A minibinder substitution series against CutA

The target was the divalent-cation tolerance protein CutA from Alphaproteobacteria.

Target sequence: MTKALLAYTTISDGEEARKLAHLLLTERIIACANILPPHQAIYRDDEDIHEGFEVGLLLKLLPDQETSLRAAIAKYHPYDIPAFLVWDAQTTTQFHEFLKTSCG

Starting binder sequence: GPPGRPYRSKRDRLATPRFLALDREFFRLHFRMHANEATPAQAERFREVYRQILEVLAANPKAEPLDAVFYTILFPYGIRRYARQLAEQQ

Predicted structure:
């Protein structure tokens, strides 16, 4: 079974994304982070609709690291209520081996 | 910080001019160490910036114990990267 976990969060800009990615990698919670191009974010907060720009942060890790990642996002992500979405994924044997040597 | 919730930064309570300048310099130096581009003066400055961040956080009544943890995680890694850079140049 060659399962992986894909996680997604958003953050204010690439500089903040880079800081968080380095922390998560240093702690070996994730194996890889993709910092995506800036995108417009439109969201509701209370009675208002807000618009701004954000950066997506796509994280690749082993499924057994999800609890650690959730805790790290809660601690270190700068937002009060950060997005945190996860998907199960199938991957190749070679990429799964990369995940195993990079996480944990 | 970003407008409204949920995008409001939980670190806004730390946002003094002194702290923000130190934070920016810490990461600038950290990334140079990661890139194997740090000079000896930059490595020494990195140690000083780290020390000052810890002092500023300790003196700030709004700071929480976990605010320092971000830096205490990254600092040793930056120092080890620099040591590896020096060893690889030989």
């Amino acid at each position: 079974m060659t399962k992986a976990l894909l996680a997604y969060t958003t953050i204010s800009d690439g500089e903040e994304a880079r800081k968080l990615a380095h922390l998560l990698l240093t702690e070996r919670i994730i194996a890889c982070a993709n910092i995506l191009p800036p995108h417009q974010a439109i969201y509701r907060d209370d009675e208002d609709i807000h618009e701004g720009f954000e950066v997506g942060l796509l994280l690749k890790l082993l499924p057994d690291q999800e609890t650690s990642l959730r805790a790290a996002i809660a601690k270190y992500h700068p937002y009060d209520i950060p997005a945190f979405l996860v998907w199960d994924a199938q991957t190749t044997t070679q990429f799964h081996e990369f995940l195993k040597t990079s996480c944990g | 910080g970003p407008p409204g919730r949920p995008y409001r930064s939980k670190r806004d309570r730390l946002a003094t001019p002194r702290f923000l300048a130190l934070d920016r310099e810490f990461f600038r130096l950290h990334f140079r160490m990661h890139a194997n581009e740090a000079t000896p003066a930059q490595a020494e400055r990195f140690r000083e910036v780290y020390r000052q961040i810890l002092e500023v956080l300790a003196a700030n009544p709004k700071a929480e114990p976990l605010d320092a943890v971000f830096y205490t995680i990254l600092f040793p890694y930056g120092i080890r990267r620099y040591a590896r850079q020096l060893a690889e140049q030989q």

All structures and binding outcomes were predicted in silico, and none was measured.

Step 1. Following F27→Y in the starting binder, which was the first template, predicted binding was sharply reduced. F27, in the binder's second helix, had rested against target K19. The variant could not be placed on the target with confidence, so the contacts did not show why a single added hydroxyl was so costly.

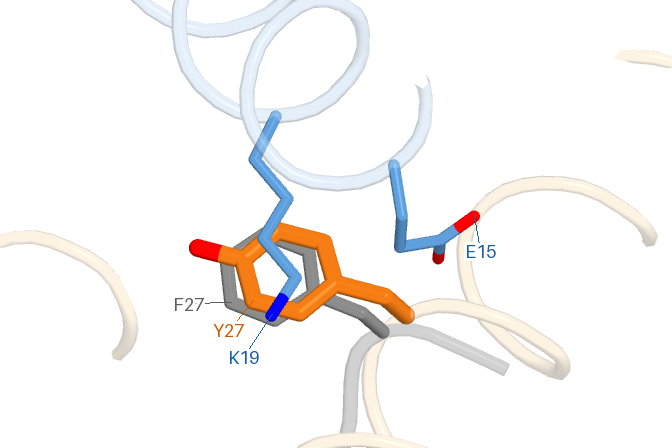
Binder F27→Y beside target E15 and K19, with the old side chain in gray, the new one in orange and target residues in blue. Dashes in these pictures mark polar contacts in a single prediction; the discussion ignores those that don't recur across predictions.

Step 2. When the binder took on R5→I and F31→E, its predicted engagement was impaired. The backbone of loop residue R5 had hydrogen-bonded to target D45, and F31 in helix 2 had lain across target R18, K19 and H22. No reliable complex emerged. Glutamate may have been a poor replacement for a ring despite the nearby positive charges, but the two substitutions were not separated.

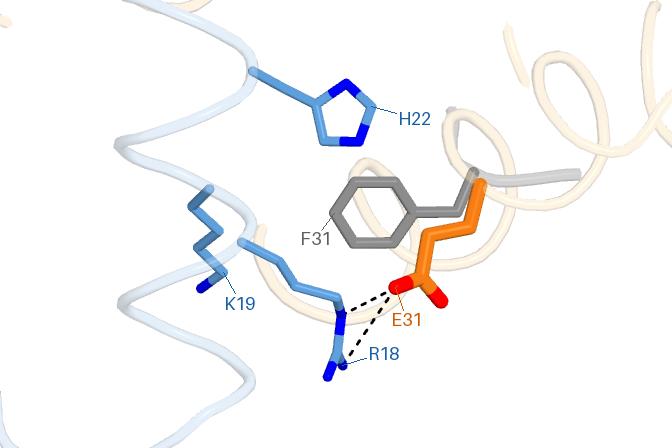
Binder F31→E with target R18, K19 and H22.

Step 3. Once F27→E and I73→N were in the sequence, predicted affinity was far lower. Binder F27 had contacted target K19, while I73 in helix 4 had sat against target L23, T26 and E27. Making both positions polar plausibly removed hydrophobic packing, although the variant's placement was too uncertain to confirm this.

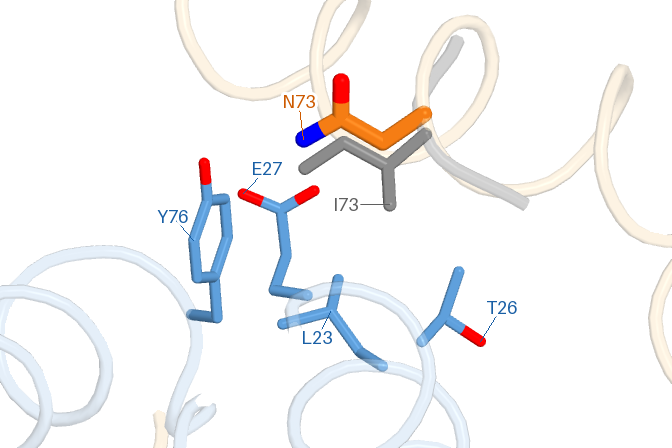
Binder I73→N, overlaid on the template's pose, with target L23, T26, E27 and Y76.

Step 4. With G4→K and R5→K, predicted binding stayed about level. In the binder's N-terminal loop, G4 had grazed target D45 and H50, whereas K4 grazed target Y43. Binder K5 leaned on target H50 in place of the earlier backbone hydrogen bond to D45. The loop apparently traded comparable contacts, and the starting design remained the template.

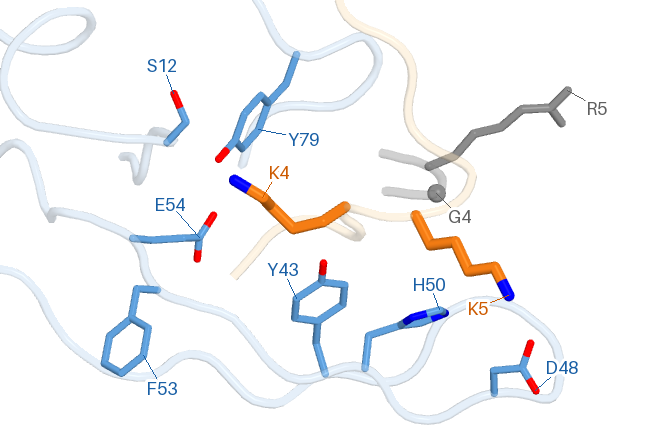
Binder G4→K and R5→K, with the old binder overlaid on the new pose, near target Y43, D48, H50 and E54.

Step 5. The pair modeled here was F31→S and H34→A, and it appeared to impair binding. Both binder rings had touched target H22, with F31 also covering target R18 and K19. Shortening them together probably left this target helix poorly covered, but there was no dependable structure to inspect.

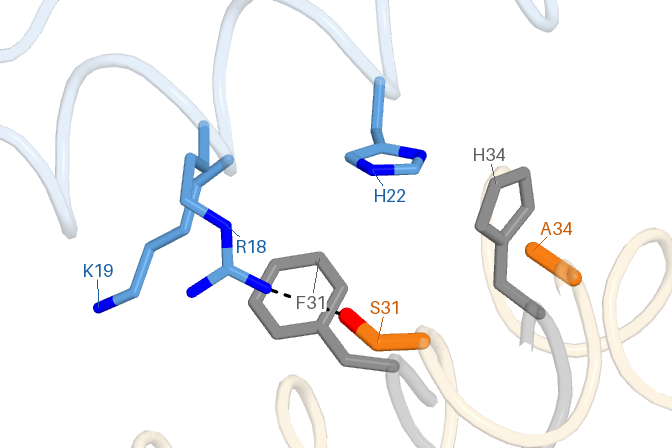
Binder F31→S and H34→A with target R18, K19 and H22.

Step 6. Following F27→L and F31→W, predicted binding was greatly reduced. The two binder phenylalanines, a helical turn apart, had shared target K19, and F31 had also met target R18 and H22. The model settled on no convincing arrangement, and this step alone could not assign the loss to either substitution.

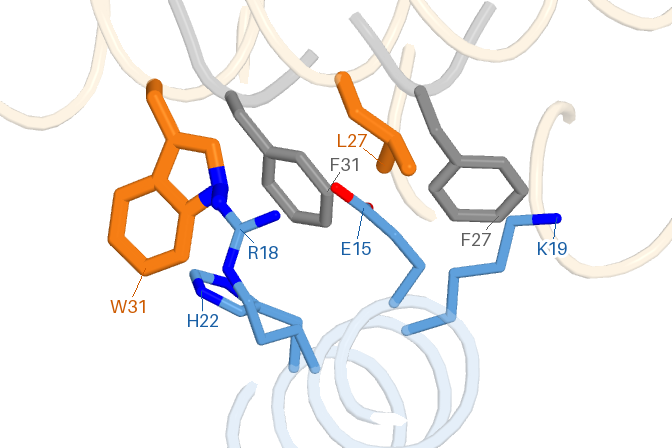
Binder F27→L and F31→W with target E15, R18, K19 and H22.

Step 7. When the binder took on F31→W and L66→A, its predicted engagement was greatly enhanced. W31 kept the packing against target R18, K19 and H22 and added a hydrogen bond to target E15, which an indole NH can donate and phenylalanine cannot. In helix 4, L66 had lacked a stable partner, whereas A66 lightly touched target K75 and Y76. Binder L74 lost its contact with target T26. Neither substitution was isolated, but the contrast with step 6 suggested that F27→L had been harmful there. This variant became the template.

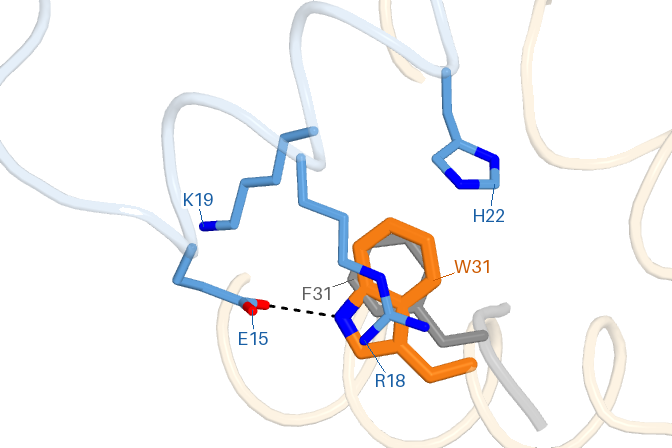
Binder F31→W with target E15, R18, K19 and H22.

Step 8. Once S9→K and F70→V were in the sequence, predicted affinity was lower. F70 in binder helix 4 had spanned target K19, L23 and Y76, but valine reached only L23, and binder L74 lost its own contact with that residue. Binder K9 lay against target Y79, where serine had only skimmed P78 and D80, and binder K10 gained a hydrogen bond to the target K75 backbone. These additions apparently did not make up for the missing ring.

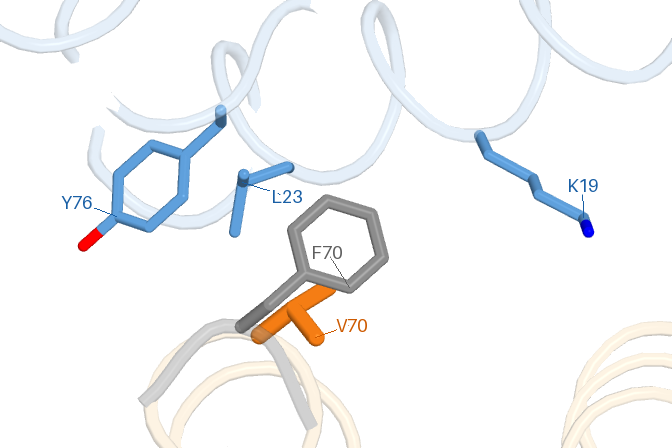
Binder F70→V with target K19, L23 and Y76.

Step 9. The substitution modeled here was G4→P, and it appeared to enhance binding. The glycine backbone had hydrogen-bonded to target Y43, while proline made only glancing contact with target Y43 and D45, so the contacts did not explain the gain. Proline may have stiffened the binder's loop and lowered the cost of ordering it. The substitution was carried into the template.

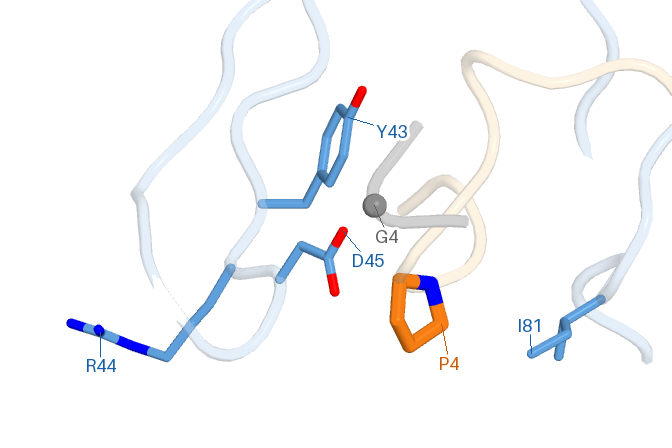
Binder G4→P with target Y43, R44, D45 and I81.

Step 10. With W31→S and V56→A, predicted binding went down steeply. Binder S31 hydrogen-bonded to target R18 but gave up tryptophan's bond to target E15 and its packing across R18, K19 and H22, although binder H30 now met H22. Position 56, in binder helix 3, had no persistent target contact in either form. Loss of the indole was the likelier cause, though an effect of A56 on the fold could not be excluded.

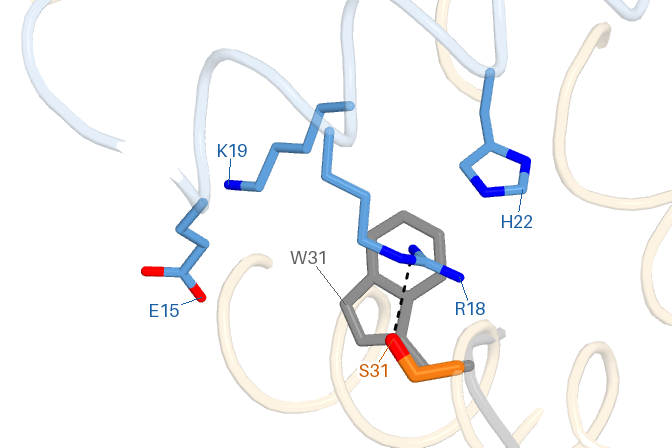
Binder W31→S with target E15, R18, K19 and H22.

Step 11. Following P3→Y and I73→Q, predicted binding was strongly reduced. Neither residue at binder position 3 engaged the target consistently. I73 had fitted against target L23, T26, E27 and Y76, and glutamine retained only L23 and E27. As in step 3, a polar amide seemed ill suited to this patch, though again it was not tested alone.

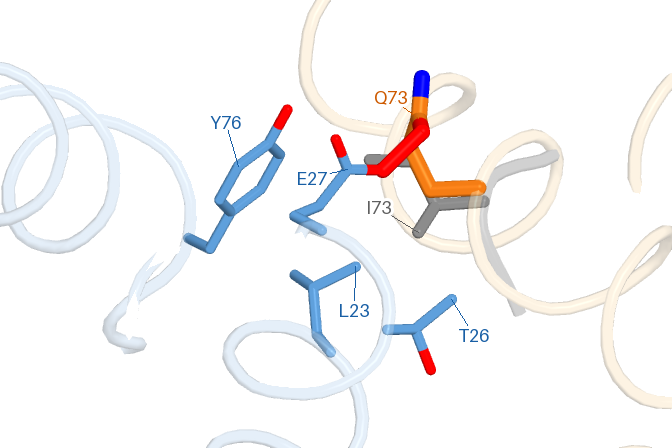
Binder I73→Q with target L23, T26, E27 and Y76.

Step 12. When the binder took on F27→W and F70→K, its predicted engagement was impaired. W27 reached target L23 as well as K19, while K70 kept target L23 and Y76 but lost K19. The salt bridge from binder D23 to target K19 also disappeared, perhaps because a new positive charge or a bulkier ring disturbed that lysine. Binder R5 and R8 gained salt bridges to target D45, but binder R11 and V69 parted from target P78 and Y76, respectively.

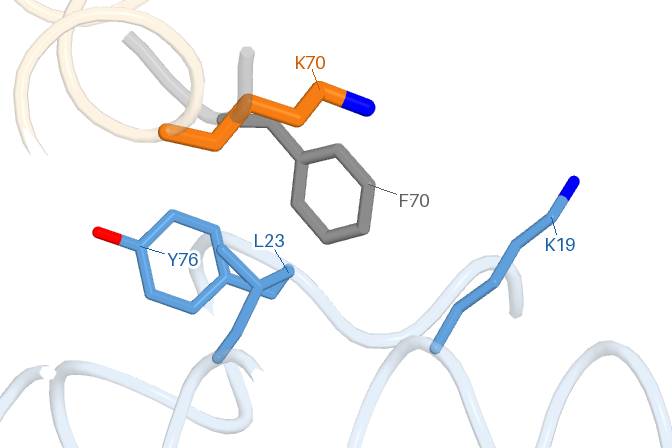
Binder F70→K with target K19, L23 and Y76.

Step 13. Once K10→Y was in the sequence, predicted affinity was much lower. K10, in binder helix 1, had hydrogen-bonded to the backbone of target A74 and H77, used its own backbone to bond with target P78 and D80, and lain along P78, Y79 and D80. The variant yielded no trustworthy pose. Lysine's flexible chain and ammonium tip suit the exposed carbonyls at the end of a helix, a role tyrosine probably could not fill.

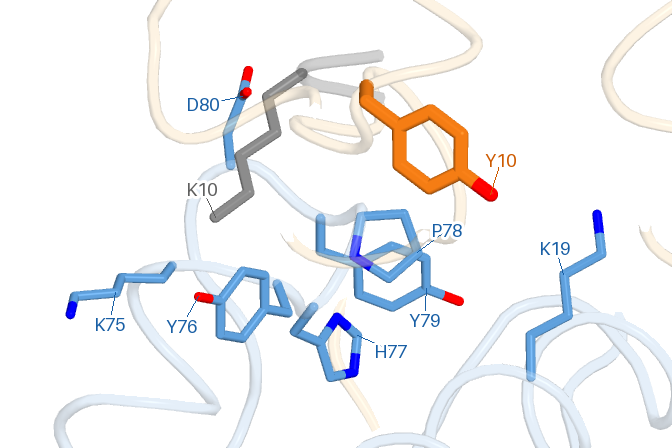
Binder K10→Y, overlaid on the template's pose, near target H77, P78, Y79 and D80.

Step 14. With A66→M, predicted binding fell a long way. Methionine touched target K75 just as alanine had, but elsewhere binder P6, K10 and R11 lost their respective contacts with target Y43, Y79 and P78. The longer side chain found no new partner and may have nudged the binder out of position.

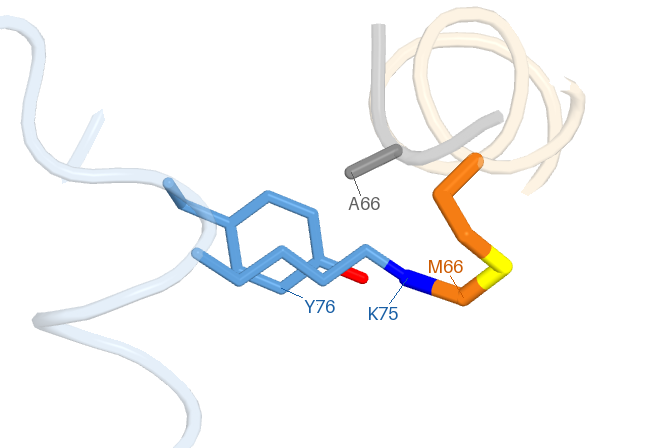
Binder A66→M with target K75 and Y76.

Step 15. The pair modeled here was K10→I and I73→L, and it appeared to impair binding severely. An isoleucine side chain could not replace lysine's hydrogen bonds to the backbone of target A74 and H77, and leucine altered the shape presented to target L23, T26, E27 and Y76. The binding geometry was unresolved. Step 13 suggested that losing K10 could suffice, leaving the effect of L73 unknown.

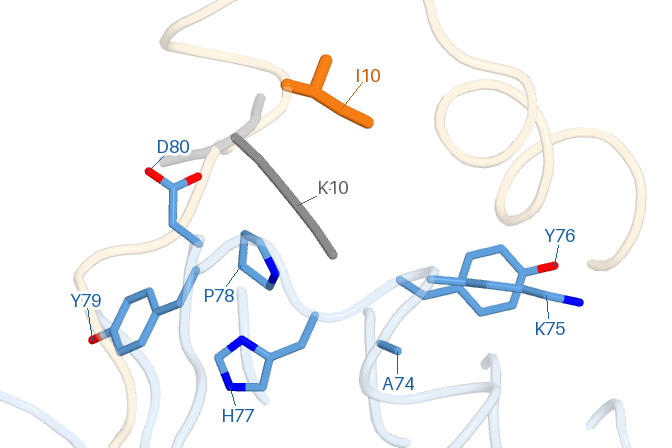
Binder K10→I, overlaid on the template's pose, with target residues A74 through D80.

Step 16. Following P3→I and W31→R, predicted binding was reduced. Binder position 3 still had no lasting contact. R31 formed a salt bridge with target E15 and lay against target R18, but this brought like charges together and surrendered the packing on target K19 and H22. Binder H30 picked up H22, while binder K10 lost its backbone bond to target D80 and V69 its contact with target Y76. A charge pair apparently could not stand in for the broad ring.

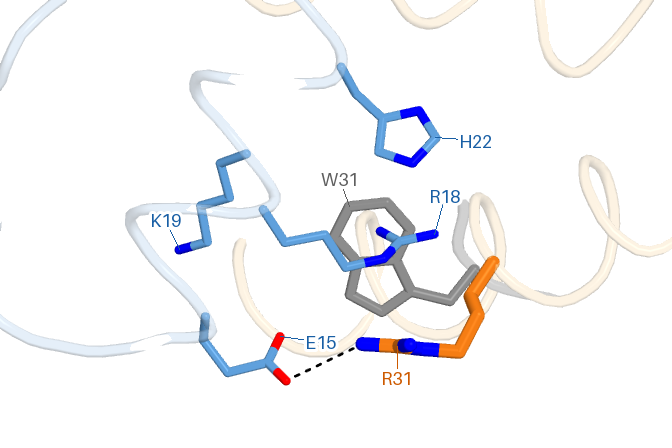
Binder W31→R with target E15, R18, K19 and H22.

Step 17. When the binder took on F27→A and A66→M, its predicted engagement was heavily impaired. The substitutions removed the ring beside target K19 and added bulk beside target K75, and no credible complex was obtained. Because A66→M had been very damaging alone, the share due to F27→A could not be judged.

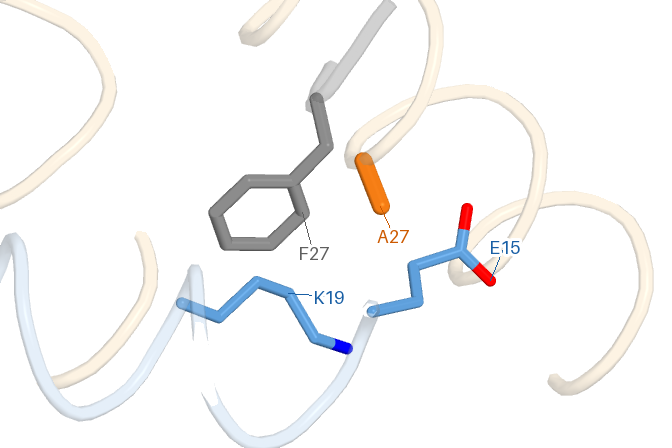
Binder F27→A with target E15 and K19.

Step 18. Once H34→A and V69→Q were in the sequence, predicted affinity was higher. Q69, in binder helix 4, preserved valine's packing against target Y76 and added a hydrogen bond to it, while A34 gave up histidine's contact with target H22. The new bond was a plausible source of the gain, although neither substitution was tested alone. H34 was dispensable here, hinting that F31→S had driven the loss in step 5. Both substitutions were retained.

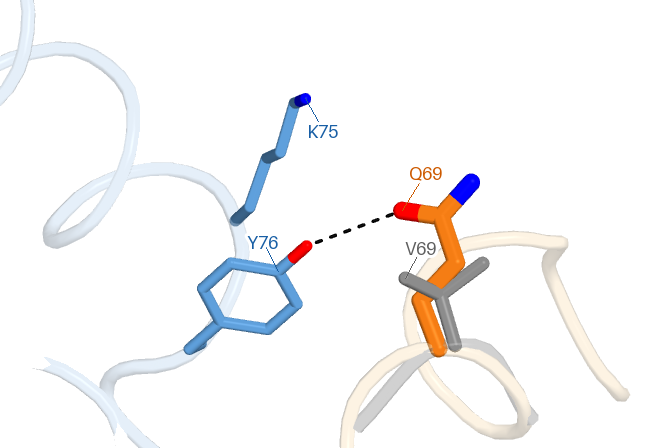
Binder V69→Q with target K75 and Y76.

The step 18 variant ranked best overall. It carried G4→P, F31→W, H34→A, L66→A and V69→Q, had a confidently modeled interface, and was predicted to bind far better than the starting design.

Final binder sequence: GPPPRPYRSKRDRLATPRFLALDREFFRLHWRMAANEATPAQAERFREVYRQILEVLAANPKAEPADAQFYTILFPYGIRRYARQLAEQQ

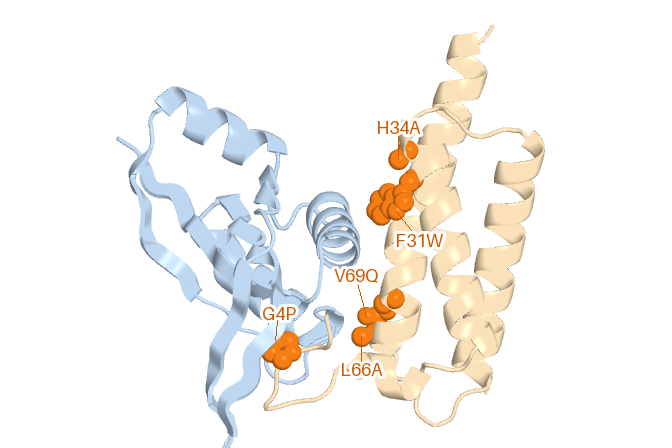
The whole final complex, with the target in pale blue, the binder in pale orange and side chains that differ from the start as orange spheres.

Taken together, the predictions favored a binder that covered the target helix from E15 to E27 with aromatic and hydrophobic side chains. The best arrangement placed binder W31 across target R18, K19 and H22 with a hydrogen bond to E15, binder F27 against target K19, and binder F70 and I73 between target L23 and Y76. Polar groups were favored where they had specific partners: binder K10 at the backbone of target A74 and H77, binder D23 at target K19, and binder Q69 at target Y76. The predictions also preferred a small residue, alanine, at binder position 66, and proline at position 4 in the loop beside target Y43 and D45.

The clearest changes to avoid, each predicted to be very costly alone, were tyrosine at binder position 10 or 27 and methionine at 66. On the less direct evidence of paired substitutions, the predictions also disfavored other replacements of K10 and F27, small or charged residues at 31, valine or lysine at 70, and polar amides at 73.